The target is a phage ABA sandwich domain-containing protein, or possibly one domain of it. The site in question is the edge and face of a β-sheet, together with an adjoining loop and an arginine from a nearby helix.

Target sequence: MTDRELLELAAKAAGIVGQIKPTADGAMWLFRDGNSSPWNPLTDDGDALRLAVKLNLLRGYIYGNEVSFCPSDYAIVEACHGDPYAATRRAIVRAAAAQFEEAM

Starting design, a 76-residue minibinder: SDEEFLIREALNFIKKVLKEKIKEATLKVEVGDKVMFIHVEGNKVKVAVFGKDPKKSEAIAKRIAKILKKYMKENQ

The two are predicted to dock like this:
């Protein structure tokens, strides 16, 4: 699954209303009420935190060099590879995407 | 294999939980490079597997969760 596809699923899971247009670097733009703004929880800590809060994904685990979130019945796992913040953002986005697919 | 061992340990755990009507319990099992955690509360199960290969570990956790949910559904 591409970063673009992950971001689209995560936005849907968060109930983001409006038109979403991805950029070449994986960012998504939210168009609502005649305005647009960038949105990318893979690269922006604030977007990731807001996504996690909205979807109740604050019960993450760090074990060794891995970050995990359990959106339903099994844990999503990301290796930190020296950047635990990027791994955490990616795990949150993947968990959000998994919640949306489970609800479908 | 390590995965087969984890599956057997997971099933033994859930059988005990159901037999003894345990409301909440957590299991930790280590084998090879992998560590498995299983938490059961009521009729819900959560499985995590950590190891050197995160994608393989996650796939194992997903498979074990599916096996346990099926077993619990068939044996309640």
């Amino acid at each position: 699954m591409t970063d673009r596809e992950l971001l689209e699923l995560a936005a849907k899971a968060a109930g983001i209303v409006g038109q979403i247009k991805p950029t070449a670097d994986g960012a998504m733009w939210l168009f609502r009420d005649g305005n647009s703004s960038p949105w990318n929880p893979l690269t922006d800590d604030g977007d990731a935190l807001r996504l996690a809060v909205k979807l109740n994904l604050l019960r993450g685990y760090i074990y060794g060099n891995e970050v995990s979130f359990c959106p339903s019945d099994y844990a999503i796992v990301e290796a930190c590879h020296g950047d635990p913040y990027a791994a955490t953002r990616r795990a949150i986005v993947r968990a959000a995407a998994a919640q949306f697919e489970e609800a479908m | 294999s390590d995965e087969e061992f984890l599956i057997r340990e997971a099933l033994n755990f859930i059988k005990k939980v159901l037999k003894e009507k345990i409301k909440e319990a957590t299991l930790k099992v280590e084998v090879g490079d992998k560590v498995m955690f299983i938490h059961v509360e009521g009729n819900k199960v959560k499985v995590a597997v950590f190891g050197k290969d995160p994608k393989k570990s996650e796939a194992i956790a997903k498979r074990i969760a599916k096996i346990l949910k099926k077993y619990m559904k068939e044996n309640q």

Every structure and binding outcome here is a computed prediction, with nothing measured in an experiment. Each variant carries one or two mutations in the binder and is compared with the reference, the best design so far, which at first is the starting design.

## Glu24Arg

Q: The binder's Glu24, on strand 1, has no steady contact with the target. Does Glu24Arg hurt predicted binding?

A: Yes, it hurts predicted binding. Arg24 finds no steady partner either. Elsewhere, the binder's Glu30 gains a hydrogen bond to target Tyr63 and its Phe50 loses touch with target Val77, among other shifts, but these do not clearly explain the result. The starting design remains the reference.

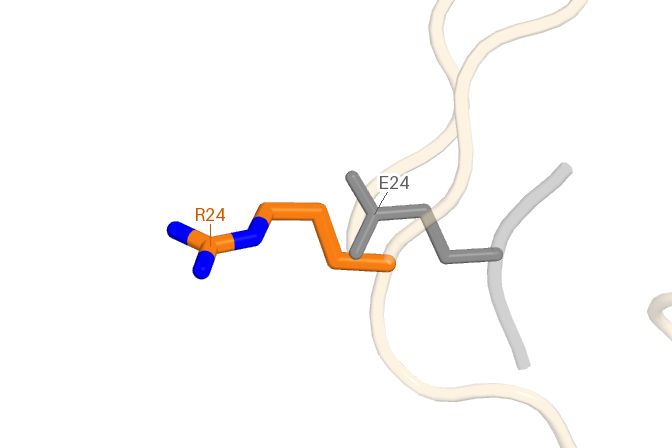
Glu24Arg is shown with the old side chain in gray and the new in orange; target residues, blue in close-ups, are too distant to appear here. Only one of the repeated predictions is pictured each time, with dashes for its possible hydrogen bonds; only those that persist from model to model count as bonds in the text.

## Ala65Tyr

Q: The binder's Ala65, on helix 2, rests against target Asp73. Does Ala65Tyr give better predicted affinity than the reference has?

A: No, far poorer predicted affinity, and the binder can no longer be placed reliably on the target. The helix probably lies too close to the target loop for an aromatic ring to replace a methyl group.

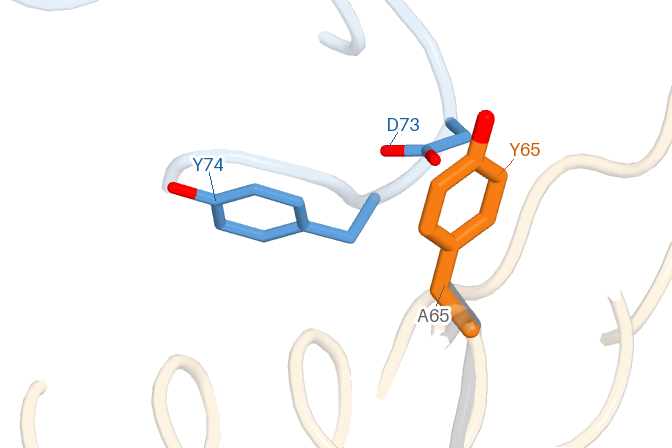
Ala65Tyr is overlaid on the reference pose, beside target Asp73 and Tyr74.

## Lys46Ser

Q: The binder's Lys46, on strand 3, touches target Cys70 and sits near the like charge of target Arg59. Is the Lys46Ser variant predicted to bind more tightly or more loosely than the reference?

A: Much more loosely in the prediction, with no dependable bound arrangement. Removing a repulsion looks attractive, but serine also gives up lysine's long carbon chain, whose packing may matter more.

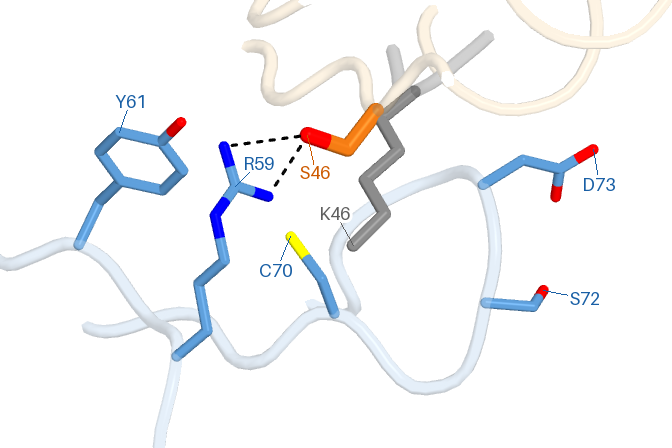
Lys46Ser appears with target Arg59, Tyr61, Cys70, Ser72 and Asp73.

## Phe37Val

Q: The binder's Phe37, on strand 2, lies against target Tyr63. Would the Phe37Val variant be expected to bind better or worse than the reference?

A: Worse, as modelled. Val37 makes no lasting target contact, and the binder's Phe50 loses its packing against target Glu66 and Val77. Valine is probably too short to replace a contact between two aromatic rings.

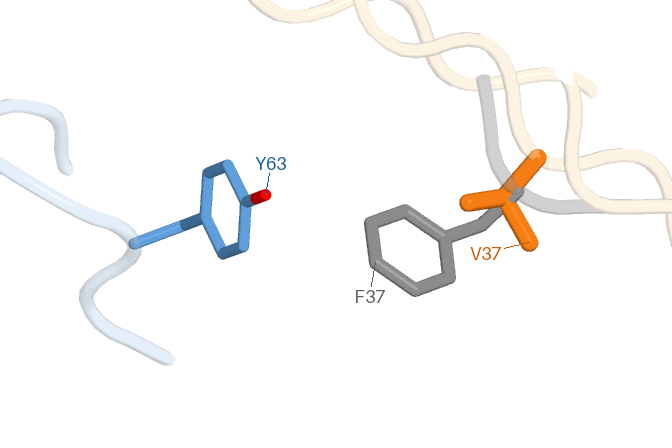
Phe37Val is shown beside target Tyr63.

## Val35Gln/Phe37Leu

Q: The binder's Val35 and Phe37 both meet target Tyr63 from strand 2. Does Val35Gln/Phe37Leu hurt modelled binding?

A: Yes, modelled binding suffers. Gln35 forms a hydrogen bond to target Tyr63, but Leu37 has no steady partner. The two effects cannot be separated, although leucine, like valine before it, loses the contact that phenylalanine makes, which suggests the ring is useful.

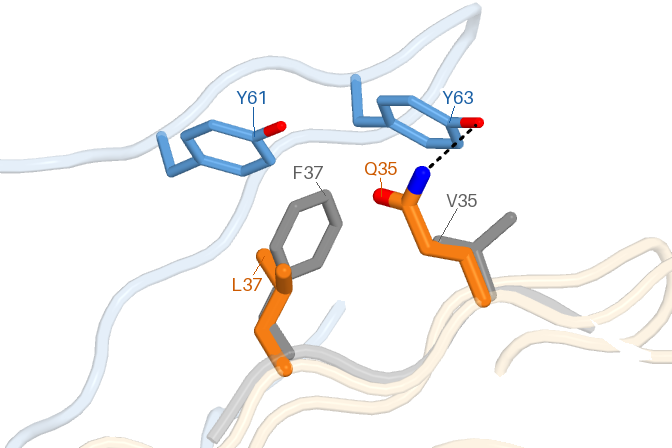
Val35Gln/Phe37Leu is shown with target Tyr61 and Tyr63.

## Val47Lys/Lys69His

Q: The binder's Val47, on strand 3, forms backbone-to-backbone hydrogen bonds with target Asp73 and Ala75, while its Lys69, on helix 2, makes a salt bridge to that aspartate. Does Val47Lys/Lys69His improve computed affinity?

A: No, computed affinity is far poorer, and the binder's position becomes uncertain. Lysine favors a strand less than valine does, and histidine is shorter than lysine and mostly uncharged. Either mutation could disturb the contacts around target Asp73.

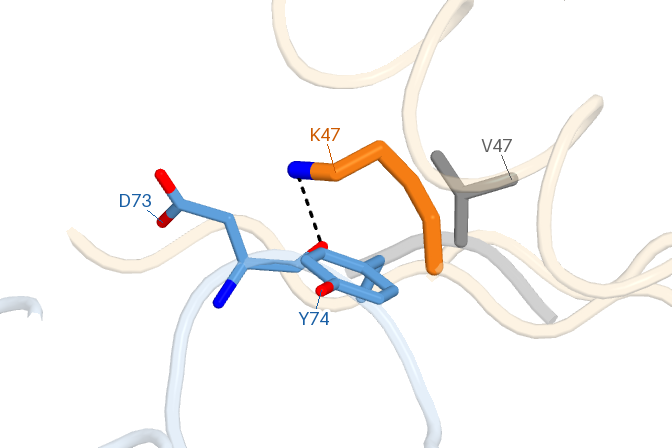
Val47Lys, one mutation of the pair, is shown near target Asp73 and Tyr74.

## Val49Phe/Lys62Ile

Q: The binder's Val49, on strand 3, only grazes target Val77, and its Lys62, on helix 2, leans on target Tyr74. Is the Val49Phe/Lys62Ile variant modelled to bind more tightly or more loosely?

A: Far more loosely, by the prediction, and no trustworthy complex emerges. Phenylalanine may crowd the paired strands, or branched isoleucine may fit poorly against the tyrosine. This variant cannot tell us which.

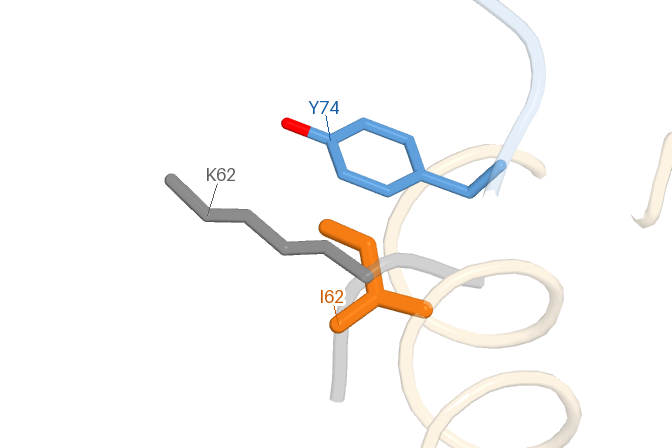
Lys62Ile, one mutation of the pair, is shown beside target Tyr74.

## Lys62Arg

Q: Lys62Arg keeps the positive charge of the binder residue that touches target Tyr74. Would this variant be predicted to bind better or worse than the reference?

A: Worse than the reference, as computed. Arg62 still meets target Tyr74, while the binder's Phe37 trades target Tyr63 for Tyr61 and its Phe50 loses target Val77. Arginine's broader tip may nudge the whole binder, so matching the charge seems insufficient.

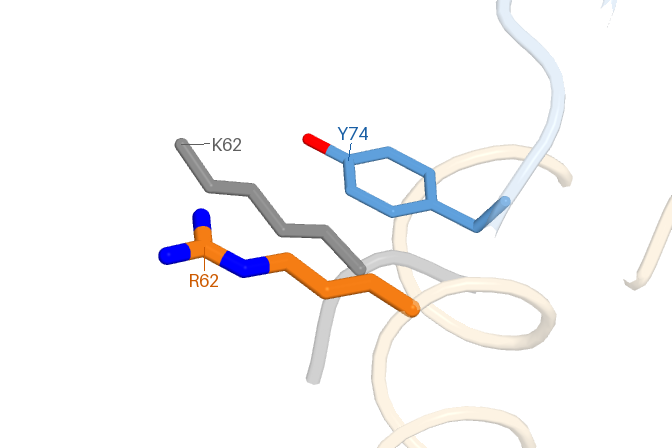
Lys62Arg is shown next to target Tyr74.

## Lys69Tyr

Q: The binder's Lys69 both lies against target Asp73 and pairs with its charge. Does Lys69Tyr hurt predicted binding?

A: Yes, it hurts predicted binding badly, leaving no reliable placement. A neutral, bulky ring cannot form a salt bridge, and losing that charge pair is the likely cost.

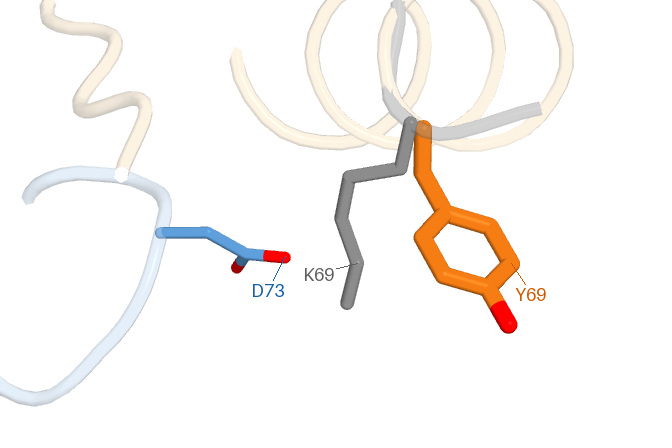
Lys69Tyr is overlaid on the reference pose, beside target Asp73.

## Pro54Asp

Q: The binder's Pro54, early in helix 2, contacts target Ala79. Does Pro54Asp give better expected affinity than the reference has?

A: No, expected affinity is much poorer, and the prediction settles on no convincing complex. Target Glu66 and Glu78 lie nearby, so an added negative charge is plausibly repelled.

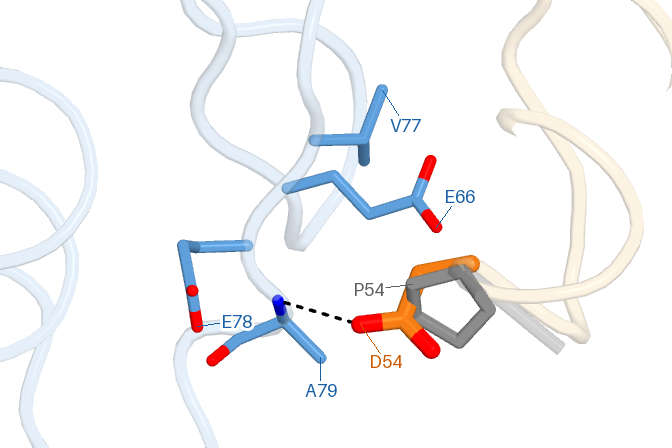
Pro54Asp appears with target Glu66, Val77, Glu78 and Ala79.

## Phe50Val/Pro54Trp

Q: The binder's Phe50, on strand 3, nestles among target Tyr63, Glu66, Ser68 and Val77, and its Pro54 touches target Ala79. Is the Phe50Val/Pro54Trp variant expected to bind more tightly or more loosely?

A: Far more loosely, as modelled, with the bound geometry left in doubt. Valine probably leaves a gap where the ring sat, while tryptophan may be too large for proline's place. Neither can be blamed alone, and the starting design is still the reference.

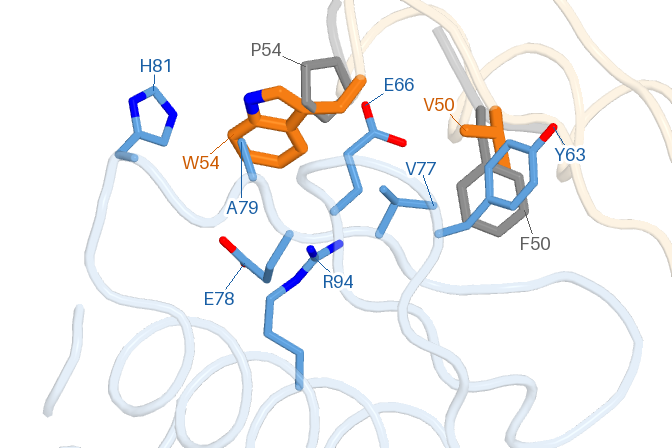
Phe50Val/Pro54Trp is shown amid target residues including Tyr63, Glu66, Val77, Glu78 and Ala79.

## Asp2Glu/Pro54Thr

Q: The binder's Asp2, on helix 1, has no regular target partner, while its Pro54 rests on target Ala79. Would the Asp2Glu/Pro54Thr variant be predicted to bind better or worse?

A: Better than the reference, in the prediction. Thr54 forms a hydrogen bond to target Glu66 and packs against target Val77 and Glu78, whereas Glu2 stays out of the interface. Threonine offers this acidic patch an uncharged hydrogen bond donor and a methyl group for packing. That makes it the likelier contributor, though no variant isolates it. Both mutations carry forward into the new reference.

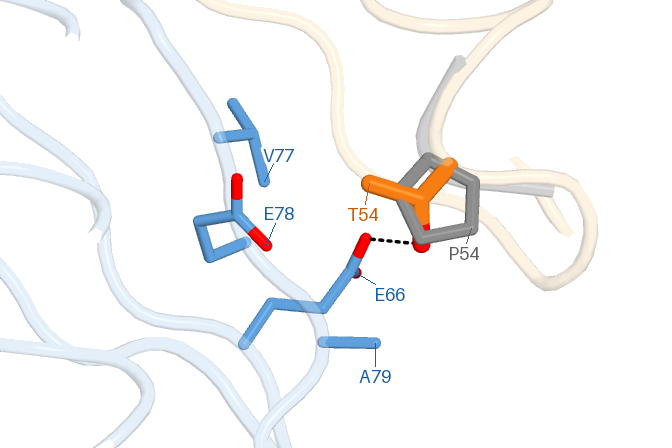
Pro54Thr, one mutation of the pair, appears with target Glu66, Val77, Glu78 and Ala79.

## Lys62Val

Q: In this reference, the binder's Lys62 still lies against target Tyr74. Does Lys62Val hurt computed binding?

A: Yes, computed binding falls sharply, and the binder has no well-defined seat. Arginine cost less, and the isoleucine-containing variant also fared very poorly. Together they suggest that the tyrosine needs a long, flexible partner. Branching close to the backbone may also weaken the helix.

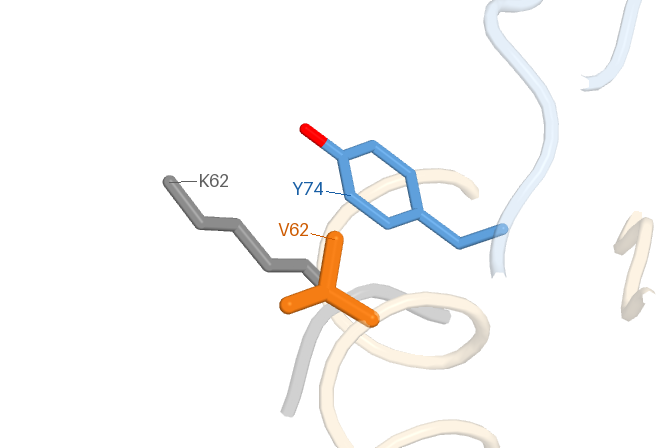
Lys62Val is shown beside target Tyr74.

## Phe50Tyr

Q: The binder's Phe50 now touches target Tyr61 as well as Tyr63, Glu66, Ser68 and Val77. Does Phe50Tyr give better predicted affinity than the reference has?

A: Yes, better predicted affinity. Tyr50 gives up target Tyr61 but keeps the other packing and adds a hydrogen bond to target Ser68. The gain probably comes from preserving the ring while placing a hydroxyl beside a polar partner. The reference becomes Asp2Glu/Phe50Tyr/Pro54Thr.

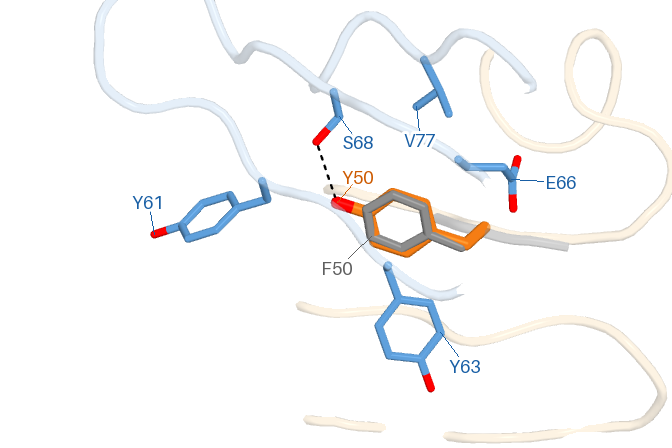
Phe50Tyr appears with target Tyr61, Tyr63, Glu66, Ser68 and Val77.

## Val49Trp

Q: The binder's Val49 makes only a glancing contact with target Val77. Is the Val49Trp variant predicted to bind more tightly or more loosely than the reference?

A: Much more loosely, as computed. Trp49 still only brushes target Val77. The binder's Gly51 and Thr54 lose their hydrogen bonds to target Glu66, and its Tyr50 loses target Val77. New contacts, including a backbone hydrogen bond from binder Lys52 to target Glu66, do not appear to compensate. The bulky ring seems to displace its neighbors while adding little itself.

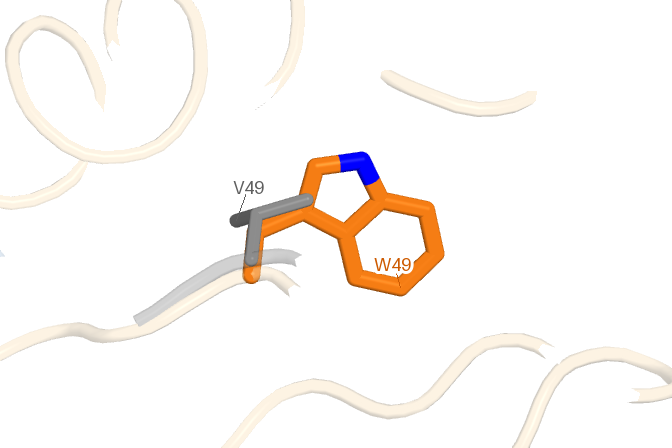
Val49Trp is shown with no target residue near enough to be drawn.

## Tyr50Ser/Lys69Tyr

Q: The binder's Tyr50 lies on the target sheet and hydrogen-bonds to Ser68 there, while its Lys69 pairs with target Asp73. Would the Tyr50Ser/Lys69Tyr variant be expected to bind better or worse?

A: Far worse in the prediction, with no credible docked arrangement. Serine keeps a hydroxyl but lacks the ring that positions it. However, Lys69Tyr alone was already very damaging in the starting design, so serine's share is unknown.

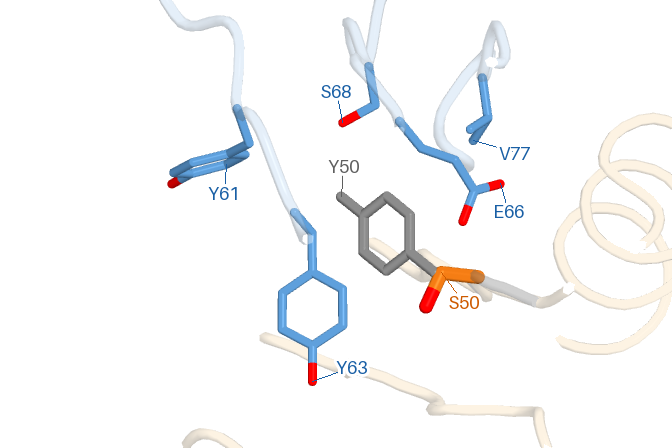
Tyr50Ser, one mutation of the pair, is overlaid on the reference pose with target Tyr61, Tyr63, Glu66, Ser68 and Val77.

## Tyr50Lys

Q: The binder's Tyr50 touches the acidic target Glu66, along with target Tyr63, Ser68 and Val77. Does Tyr50Lys hurt modelled binding?

A: Yes, it hurts modelled binding severely, and the binder cannot be located with confidence. Lysine could in principle pair with the glutamate, but a flexible charged chain probably cannot replace a flat ring in this patch. The reference is unchanged.

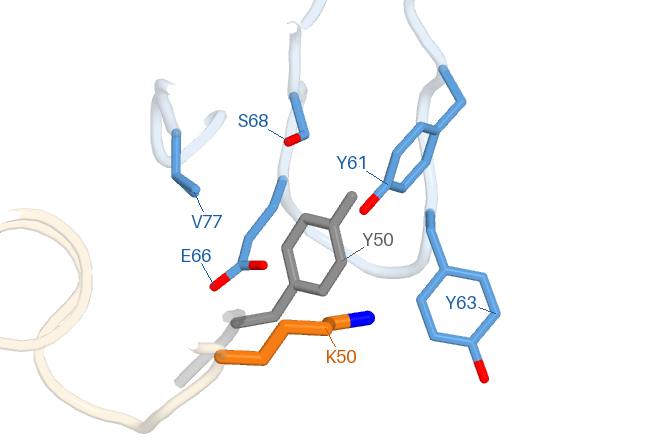
Tyr50Lys appears with target Tyr61, Tyr63, Glu66, Ser68 and Val77.

## What this target wants

The best design overall is Asp2Glu/Phe50Tyr/Pro54Thr. It is predicted to bind far better than the starting design, and its interface is modelled with confidence.

Final sequence: SEEEFLIREALNFIKKVLKEKIKEATLKVEVGDKVMFIHVEGNKVKVAVYGKDTKKSEAIAKRIAKILKKYMKENQ

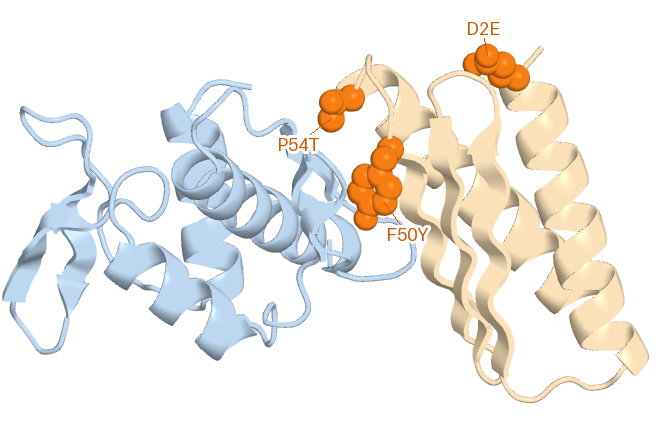
The whole final complex shows the target in pale blue and the binder in pale orange, with the side chains of Asp2Glu/Phe50Tyr/Pro54Thr as orange spheres.

The predictions favor a binder whose strand 3 pairs, through the Val47 backbone, with target Asp73 and Ala75. On that strand they favor an aromatic ring at position 50, preferably tyrosine for its hydrogen bond to target Ser68, and lysine at 46 against target Cys70. On strand 2, the binder's Val35 and aromatic Phe37 cover target Tyr63.

Along helix 2, the favored design has a small, neutral hydrogen bond donor, Thr54, which joins the binder's Gly51 backbone in engaging target Glu66. It keeps a long lysine at 62 against target Tyr74, and a small alanine at 65 and a positive lysine at 69 against target Asp73. The binder's Glu58 forms a salt bridge with target Arg94 and a hydrogen bond to the backbone of target Val77, although no mutation tests its importance.

The predictions disfavor large rings at binder positions 49 and 65, a negative charge at 54, loss of the ring at 37 or 50, and the replacements tried for the lysines at 46, 62 and 69. What they favor is keeping the existing packing while adding uncharged hydrogen bond partners where the target's polar groups are already within reach.